Variants of a minibinder against an HxlR family transcriptional regulator

The target is an HxlR family transcriptional regulator from Bacillales, possibly a single domain of it: MKKAEKTYNIPVEATLEVIGGKWKTVILCHLTHGPMRTSELKKAMPAITQKMLTQQLRELEEDGVINRIVYNQVPPKVVYELNEFGWTLKPVLDQLCTWGEEYIKKGQAIKK

The starting design is an 82-residue minibinder: SEELALRLWERLANRILEFFLRLAERLEKNGDDDADEILDRYEDDSGRLMERYDRAIRNGESPEAAYERIRPELDELNAKYQ

Structure prediction before any mutation:
């Protein structure tokens, strides 16, 4: 987390620095279901390019909400997972998903 | 024997892990945007080789024969990834 000498007008500005943009919230939602390989994330998000996925994962790791874990096992495995601080986002992500679900239902009803 | 099968399994496993760590280090040094995709592919390929060794042992092949068949395939796999 980058805190020194930053100021915010309202706190959600800080939230968006971490989870804002097209992909970061979606990545985090997938990771609430467990650790994932980058190939698994790419498959779950087919519109993202591998370059963009790599960049998003690096930024989330830099912001201290996910870890890249290398499992020294056979076969060896690299996954991304929410760390302890990242898990504090789960209630927020759940509320975003709930709102999104209701929004989808409203859109489907309007089209009928 | 069961003990020999495990010992030879460990030789294959150590060769895989040592190569994986060198590959991962090289890809990270180069800043390759495809690094994790390449590592995921190596995990899949090396895992299939180890599964074939395990299957050969379960089917009664001697550990020595299974090892001598699989080891060159692992060497060939690693050469593909450099």
């Amino acid at each position: 987390m980058k805190k020194a000498e930053k100021t915010y007008n309202i706190p959600v500005e800080a939230t968006l620095e971490v989870i804002g943009g097209k992909w970061k919230t979606v990545i985090l939602c997938h990771l609430t279901h467990g650790p994932m390989r980058t190939s698994e994330l790419k498959k779950a998000m087919p519109a993202i390019t591998q370059k963009m996925l790599t960049q998003q994962l690096r930024e989330l790791e830099e912001d201290g909400v996910i870890n890249r874990i290398v499992y020294n096992q056979v076969p060896p495995k690299v996954v991304y997972e929410l760390n302890e601080f990242g898990w504090t986002l789960k209630p927020v992500l759940d509320q975003l998903c709930t709102w999104g679900e209701e929004y989808i239902k409203k859109g489907q009803a309007i089209k009928k | 024997s069961e003990e020999l099968a495990l010992r030879l399994w460990e030789r294959l496993a150590n060769r895989i892990l040592e190569f994986f760590l060198r590959l991962a280090e090289r890809l990270e040094k180069n800043g390759d945007d495809d690094a994790d995709e390449i590592l995921d592919r190596y995990e899949d390929d090396s895992g299939r080789l180890m599964e074939r060794y395990d299957r050969a042992i379960r089917n009664g092949e001697s550990p020595e024969a299974a090892y001598e068949r699989i080891r060159p395939e692992l060497d060939e796999l690693n050469a593909k990834y450099q």

The target site includes a loop from Asn72 to Pro76, flanked by strands carrying Arg68, Val70, Lys77, Val78 and Tyr80. Arg37, in another loop, and the helical residues Thr38, Ser39, Quinn-free Gln50, Lys51, Thr54 and Arg58 add a polar, positively charged surface. The binder meets the site with its first two helices and the loop between them.

All structures and binding effects here are computed predictions, not measurements. Each trial is compared with the working design, the best so far, and its edits are carried forward only where stated.

Is the Arg7→Ile variant going to bind the target worse?

Result: No, it is predicted to bind about equally. Neither side chain makes steady target contact from this spot in the binder's first helix, which probably explains the indifference. Arg7 stays.

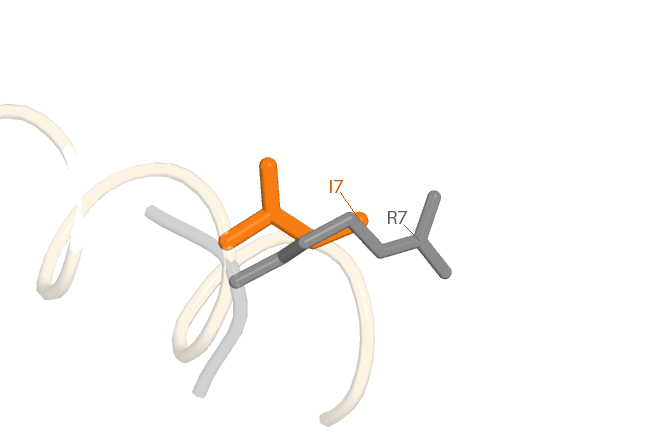
Arg7→Ile, with the old side chain gray and the new one orange; target residues, blue in close-ups, are too distant to appear here. Here and below, any dashes link polar atoms that lie close in one sampled model; the text counts only contacts that most of the models share.

After Asp44→Ala, does binding go down?

Result: Yes, predicted binding drops sharply. Asp44, in the binder's second helix, forms a salt bridge with target Arg37. Alanine cannot pair with that charge, and the variant has no reliable placement on the target, suggesting that the bridge is an anchor.

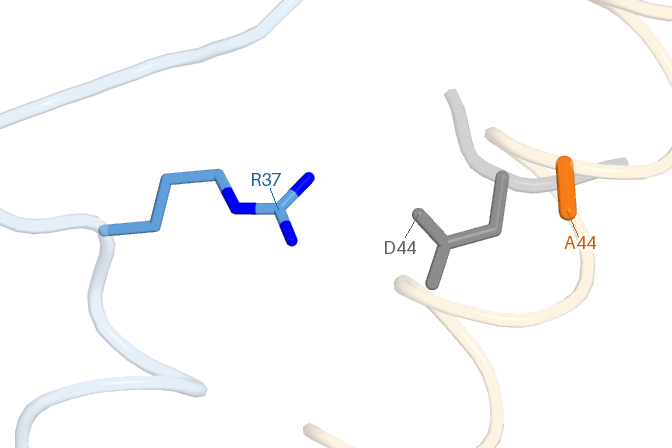
Asp44→Ala beside target Arg37.

Would Asp40→Trp together with Ser46→Leu make the binder bind any differently?

Result: Yes, far more weakly in the prediction, with no dependable bound arrangement. In the second helix, Asp40 forms a salt bridge with target Arg37 and hydrogen bonds with target Ser39, while binder Ser46 only grazes target Pro75. Losing the aspartate's polar network is the likelier cause, but the edits are not separated.

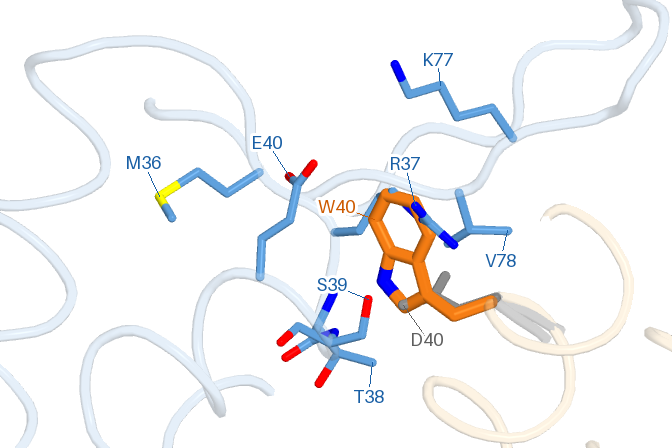
Asp40→Trp, laid onto the earlier design's pose, near target Arg37, Thr38 and Ser39.

Is Met50→Phe a help, a hindrance, or neither?

Result: A hindrance to predicted binding. Met50, in the second helix, rests against target Val74. Phenylalanine is also hydrophobic, but its rigid ring may fit less easily than flexible methionine. The variant's placement is too uncertain to confirm this.

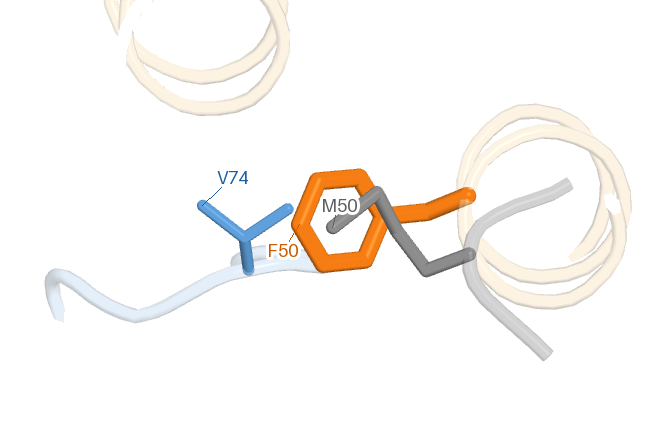
Met50→Phe beside target Val74.

Leu39→Arg: good idea or bad idea for binding?

Result: Bad idea; computed binding falls steeply, and no convincing complex emerges. Leu39, in the second helix, lightly brushes target Arg68 and Val78. Arginine would put a positive charge near both another positive charge and a hydrophobic side chain, a plausible reason for the loss.

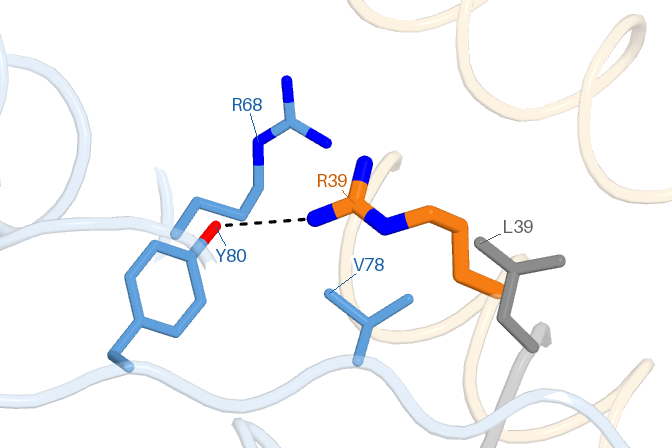
Leu39→Arg near target Arg68, Val78 and Tyr80.

Is Asp40→Ser an upgrade or a downgrade?

Result: A predicted downgrade, with the binder's position left uncertain. Serine can form hydrogen bonds, but it probably lacks the reach, as well as the charge, to engage target Arg37 and Ser39 as aspartate does.

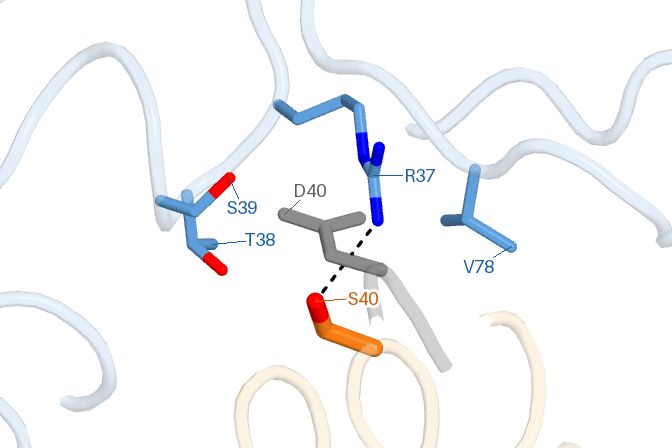
Asp40→Ser near target Arg37, Thr38 and Ser39.

Will the Glu43→Asn variant bind worse?

Result: Yes, it is predicted to bind far worse. Glu43, in the second helix, forms a salt bridge with target Arg37 and lies against target Pro75, Pro76 and Lys77. The shorter, neutral asparagine may give these up without gaining a substitute, though its contacts cannot be reliably assigned.

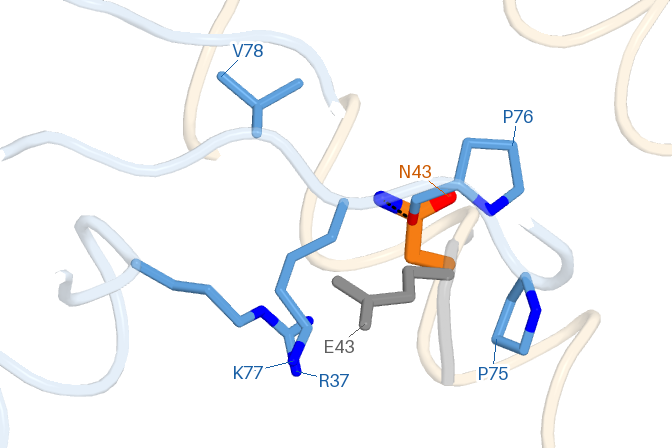
Glu43→Asn near target Arg37, Pro75, Pro76 and Lys77.

Does binding fall after Glu43→Tyr?

Result: Yes, modelled binding falls, and the variant finds no clear seat. Aromatic rings often sit well against proline, but tyrosine gives up the charge pairing with target Arg37 and may be too bulky here.

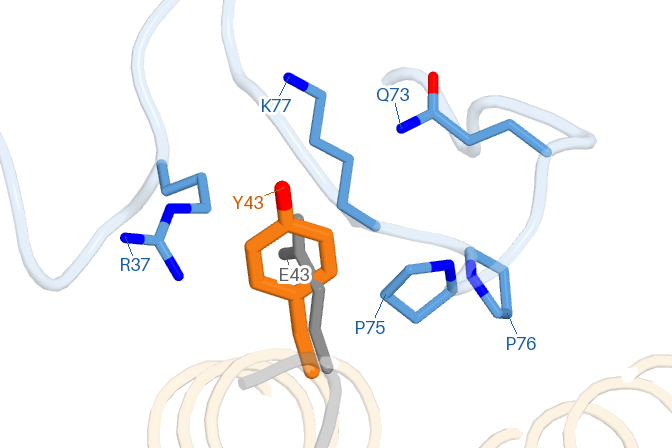
Glu43→Tyr near target Arg37, Pro75 and Pro76.

Would Phe20→Tyr change how well the binder holds the target?

Result: Yes, the predicted hold is much weaker, with no trustworthy bound structure. Phe20, in the first helix, presses against target Pro76. Tyrosine adds only a hydroxyl, which suggests that this spot lacks either the room or a hydrogen-bond partner for it.

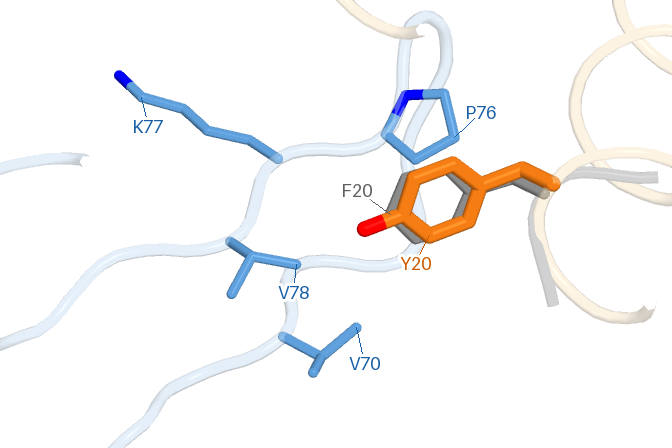
Phe20→Tyr near target Val70, Pro76, Lys77 and Val78.

What is the verdict on Glu43→Ser: help, hindrance, or neither?

Result: A help to predicted binding, and Ser43 enters the working design. It trades glutamate's salt bridge for a hydrogen bond to the backbone of target Pro76, while binder Trp9 gains contact with target Val74. A small hydroxyl-bearing side chain may let the target loop settle in a way that asparagine and tyrosine do not.

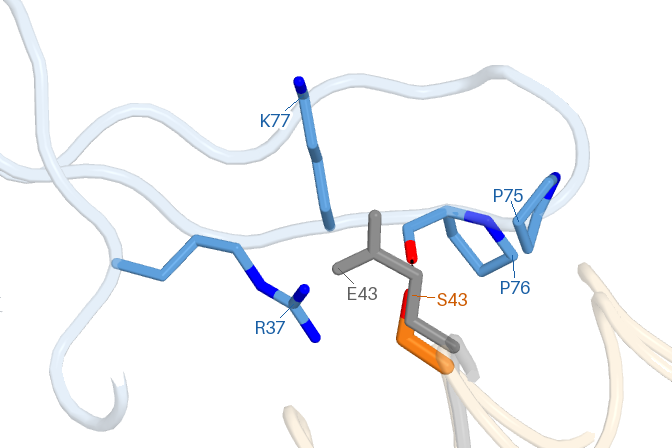
Glu43→Ser near target Arg37, Pro75, Pro76 and Lys77.

Is Ser43→Phe a good idea or a bad one?

Result: A bad one; expected affinity drops greatly, and the complex becomes uncertain. Phenylalanine cannot make serine's hydrogen bond to target Pro76, and its ring may crowd the loop.

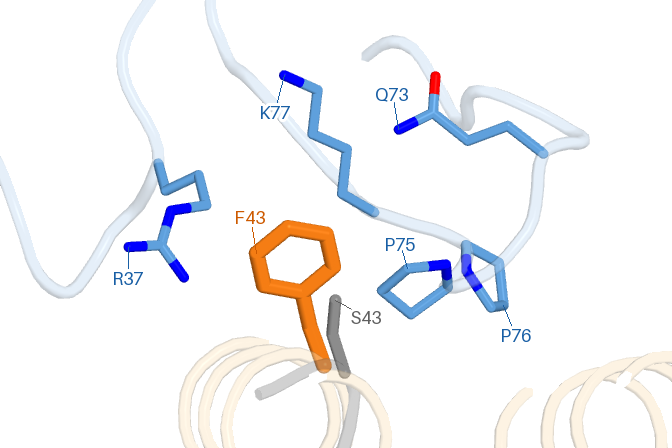
Ser43→Phe near target Arg37, Pro75 and Pro76.

Is Leu17→Ile combined with Ala24→Val an upgrade or a downgrade?

Result: A predicted upgrade, and both first-helix edits are kept. Leu17 touches target Asn72 and Pro76, whereas Ile17 lies along target Asn72, Gln73 and Val74. Val24 reaches target Val70, where alanine has no steady contact. Binder Phe20, Leu21 and Glu28 also pick up target Val70, Asn72 and Arg68 respectively, the last through a salt bridge, although binder Asp40 loses its salt bridge and backbone hydrogen bond to target Arg37. Broader packing may explain the gain, but neither edit can be credited alone.

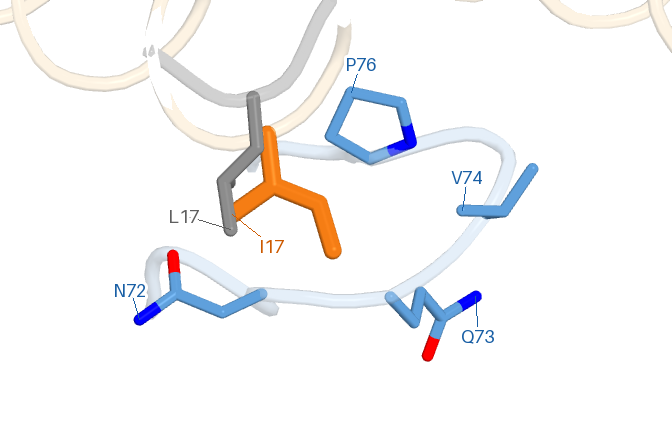
Leu17→Ile near target Asn72, Gln73, Val74 and Pro76.

Is a variant with Asp32→Glu and Asp40→Trp going to bind worse?

Result: Yes, far worse by prediction, and it cannot be placed with confidence. Asp32, in the binder's loop, only skims target Arg58, while binder Asp40 hydrogen-bonds to target Thr38 and Ser39. Tryptophan is again the likelier culprit, since it cannot accept hydrogen bonds as a carboxylate does, but it is not tested alone.

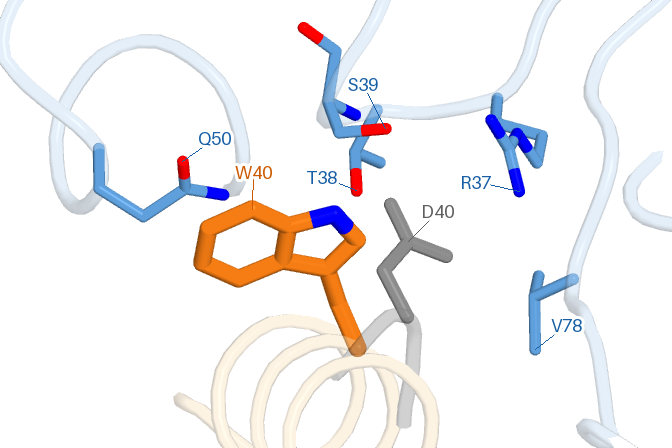
Asp40→Trp near target Arg37, Thr38, Ser39 and Gln50.

With Asp36→Ile, does binding decline?

Result: Yes, predicted binding declines steeply. Asp36, in the second helix, makes a salt bridge with target Arg68 and a hydrogen bond with target Tyr80. Isoleucine touches target Thr38, Thr54, Leu57 and Tyr80 but makes neither bond. Binder Ala13, Leu21 and Val24 also lose their contacts, although binder Asp40 regains its salt bridge. Hydrophobic contact seems a poor substitute for the polar pairing.

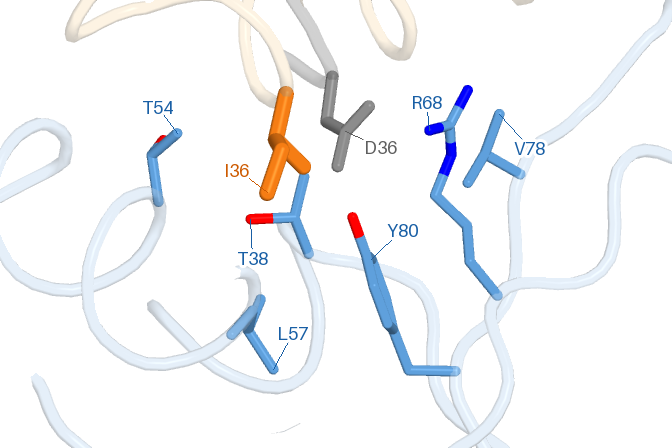
Asp36→Ile near target Thr38, Thr54, Leu57, Arg68 and Tyr80.

Would Ile17→Val bind any differently from the working design?

Result: No, predicted binding is essentially unchanged, so Ile17 stays. The shorter valine keeps contact with target Asn72 but loses target Gln73 and Val74, suggesting that those extra contacts add little.

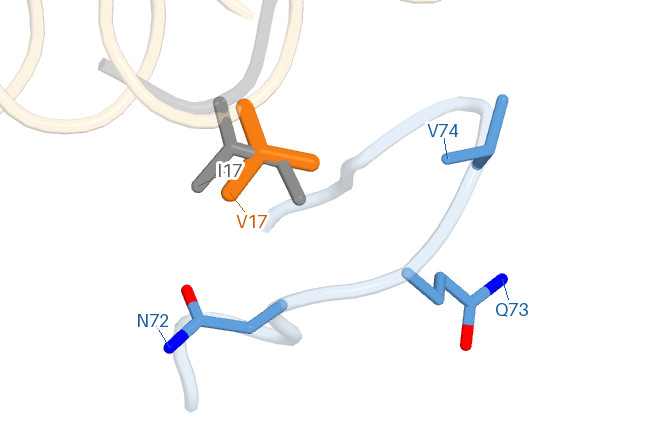
Ile17→Val near target Asn72, Gln73 and Val74.

Does Leu21→Arg help, hinder, or do neither?

Result: It helps predicted binding and is carried forward. Leu21, in the first helix, sits against target Asn72, which arginine hardly reaches. Elsewhere, binder Tyr42 gains contact with target Pro76. The local contacts do not explain the improvement.

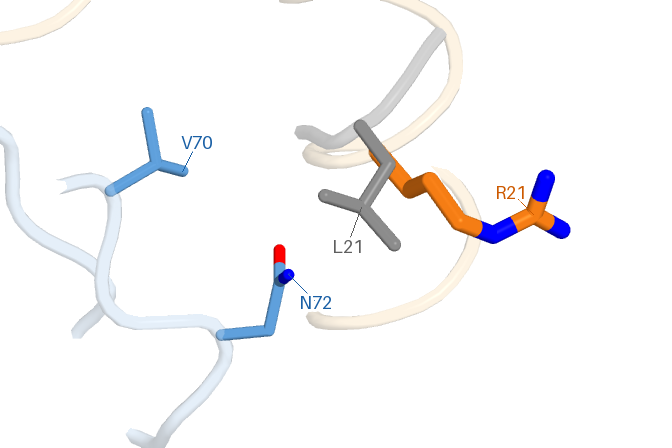
Leu21→Arg near target Val70 and Asn72.

Glu37→Leu: good or bad for binding?

Result: Good; predicted affinity rises, and the edit is kept. Both side chains lean on target Gln50 from the second helix, so the contacts give no clear reason. Leucine may be less costly to shield from water than a glutamate with no charged partner.

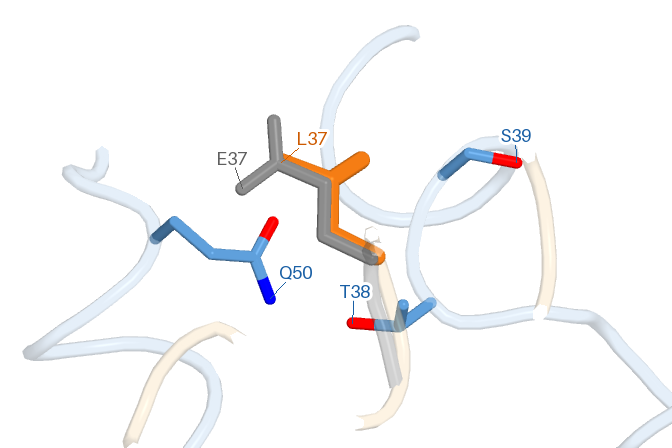
Glu37→Leu near target Thr38, Ser39 and Gln50.

The best design of the series carries Leu17→Ile, Leu21→Arg, Ala24→Val, Glu37→Leu and Glu43→Ser. It has a confidently modelled interface and is predicted to bind far better than the start. Its sequence is: SEELALRLWERLANRIIEFFRRLVERLEKNGDDDADLILDRYSDDSGRLMERYDRAIRNGESPEAAYERIRPELDELNAKYQ

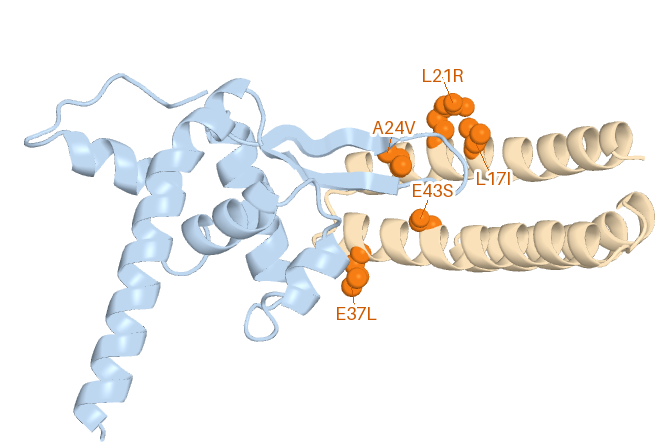
The whole final complex, with the target pale blue, the binder pale orange and the side chains that differ from the start as orange spheres.

What does this target want from a binder? The predictions favor aspartates along the binder's second helix: Asp36 for target Arg68 and Tyr80, Asp40 for target Thr38 and Ser39, and Asp44 for target Arg37. Acidity is not favored everywhere, however. Binder position 43 does best with a small serine that bonds to the backbone of target Pro76, and position 37 does better with leucine than with glutamate.

Around the target's loop and strands, from Val70 to Val78, the predictions favor hydrophobic binder side chains: Phe20, Leu39, Met50, and isoleucine or valine at 17 together with Val24. Arginine is preferred to leucine at 21, for unclear reasons. They argue against replacing the three aspartates, putting aromatic rings at 43 or 50, using asparagine at 43, adding a hydroxyl to Phe20, or placing arginine at 39 beside target Arg68.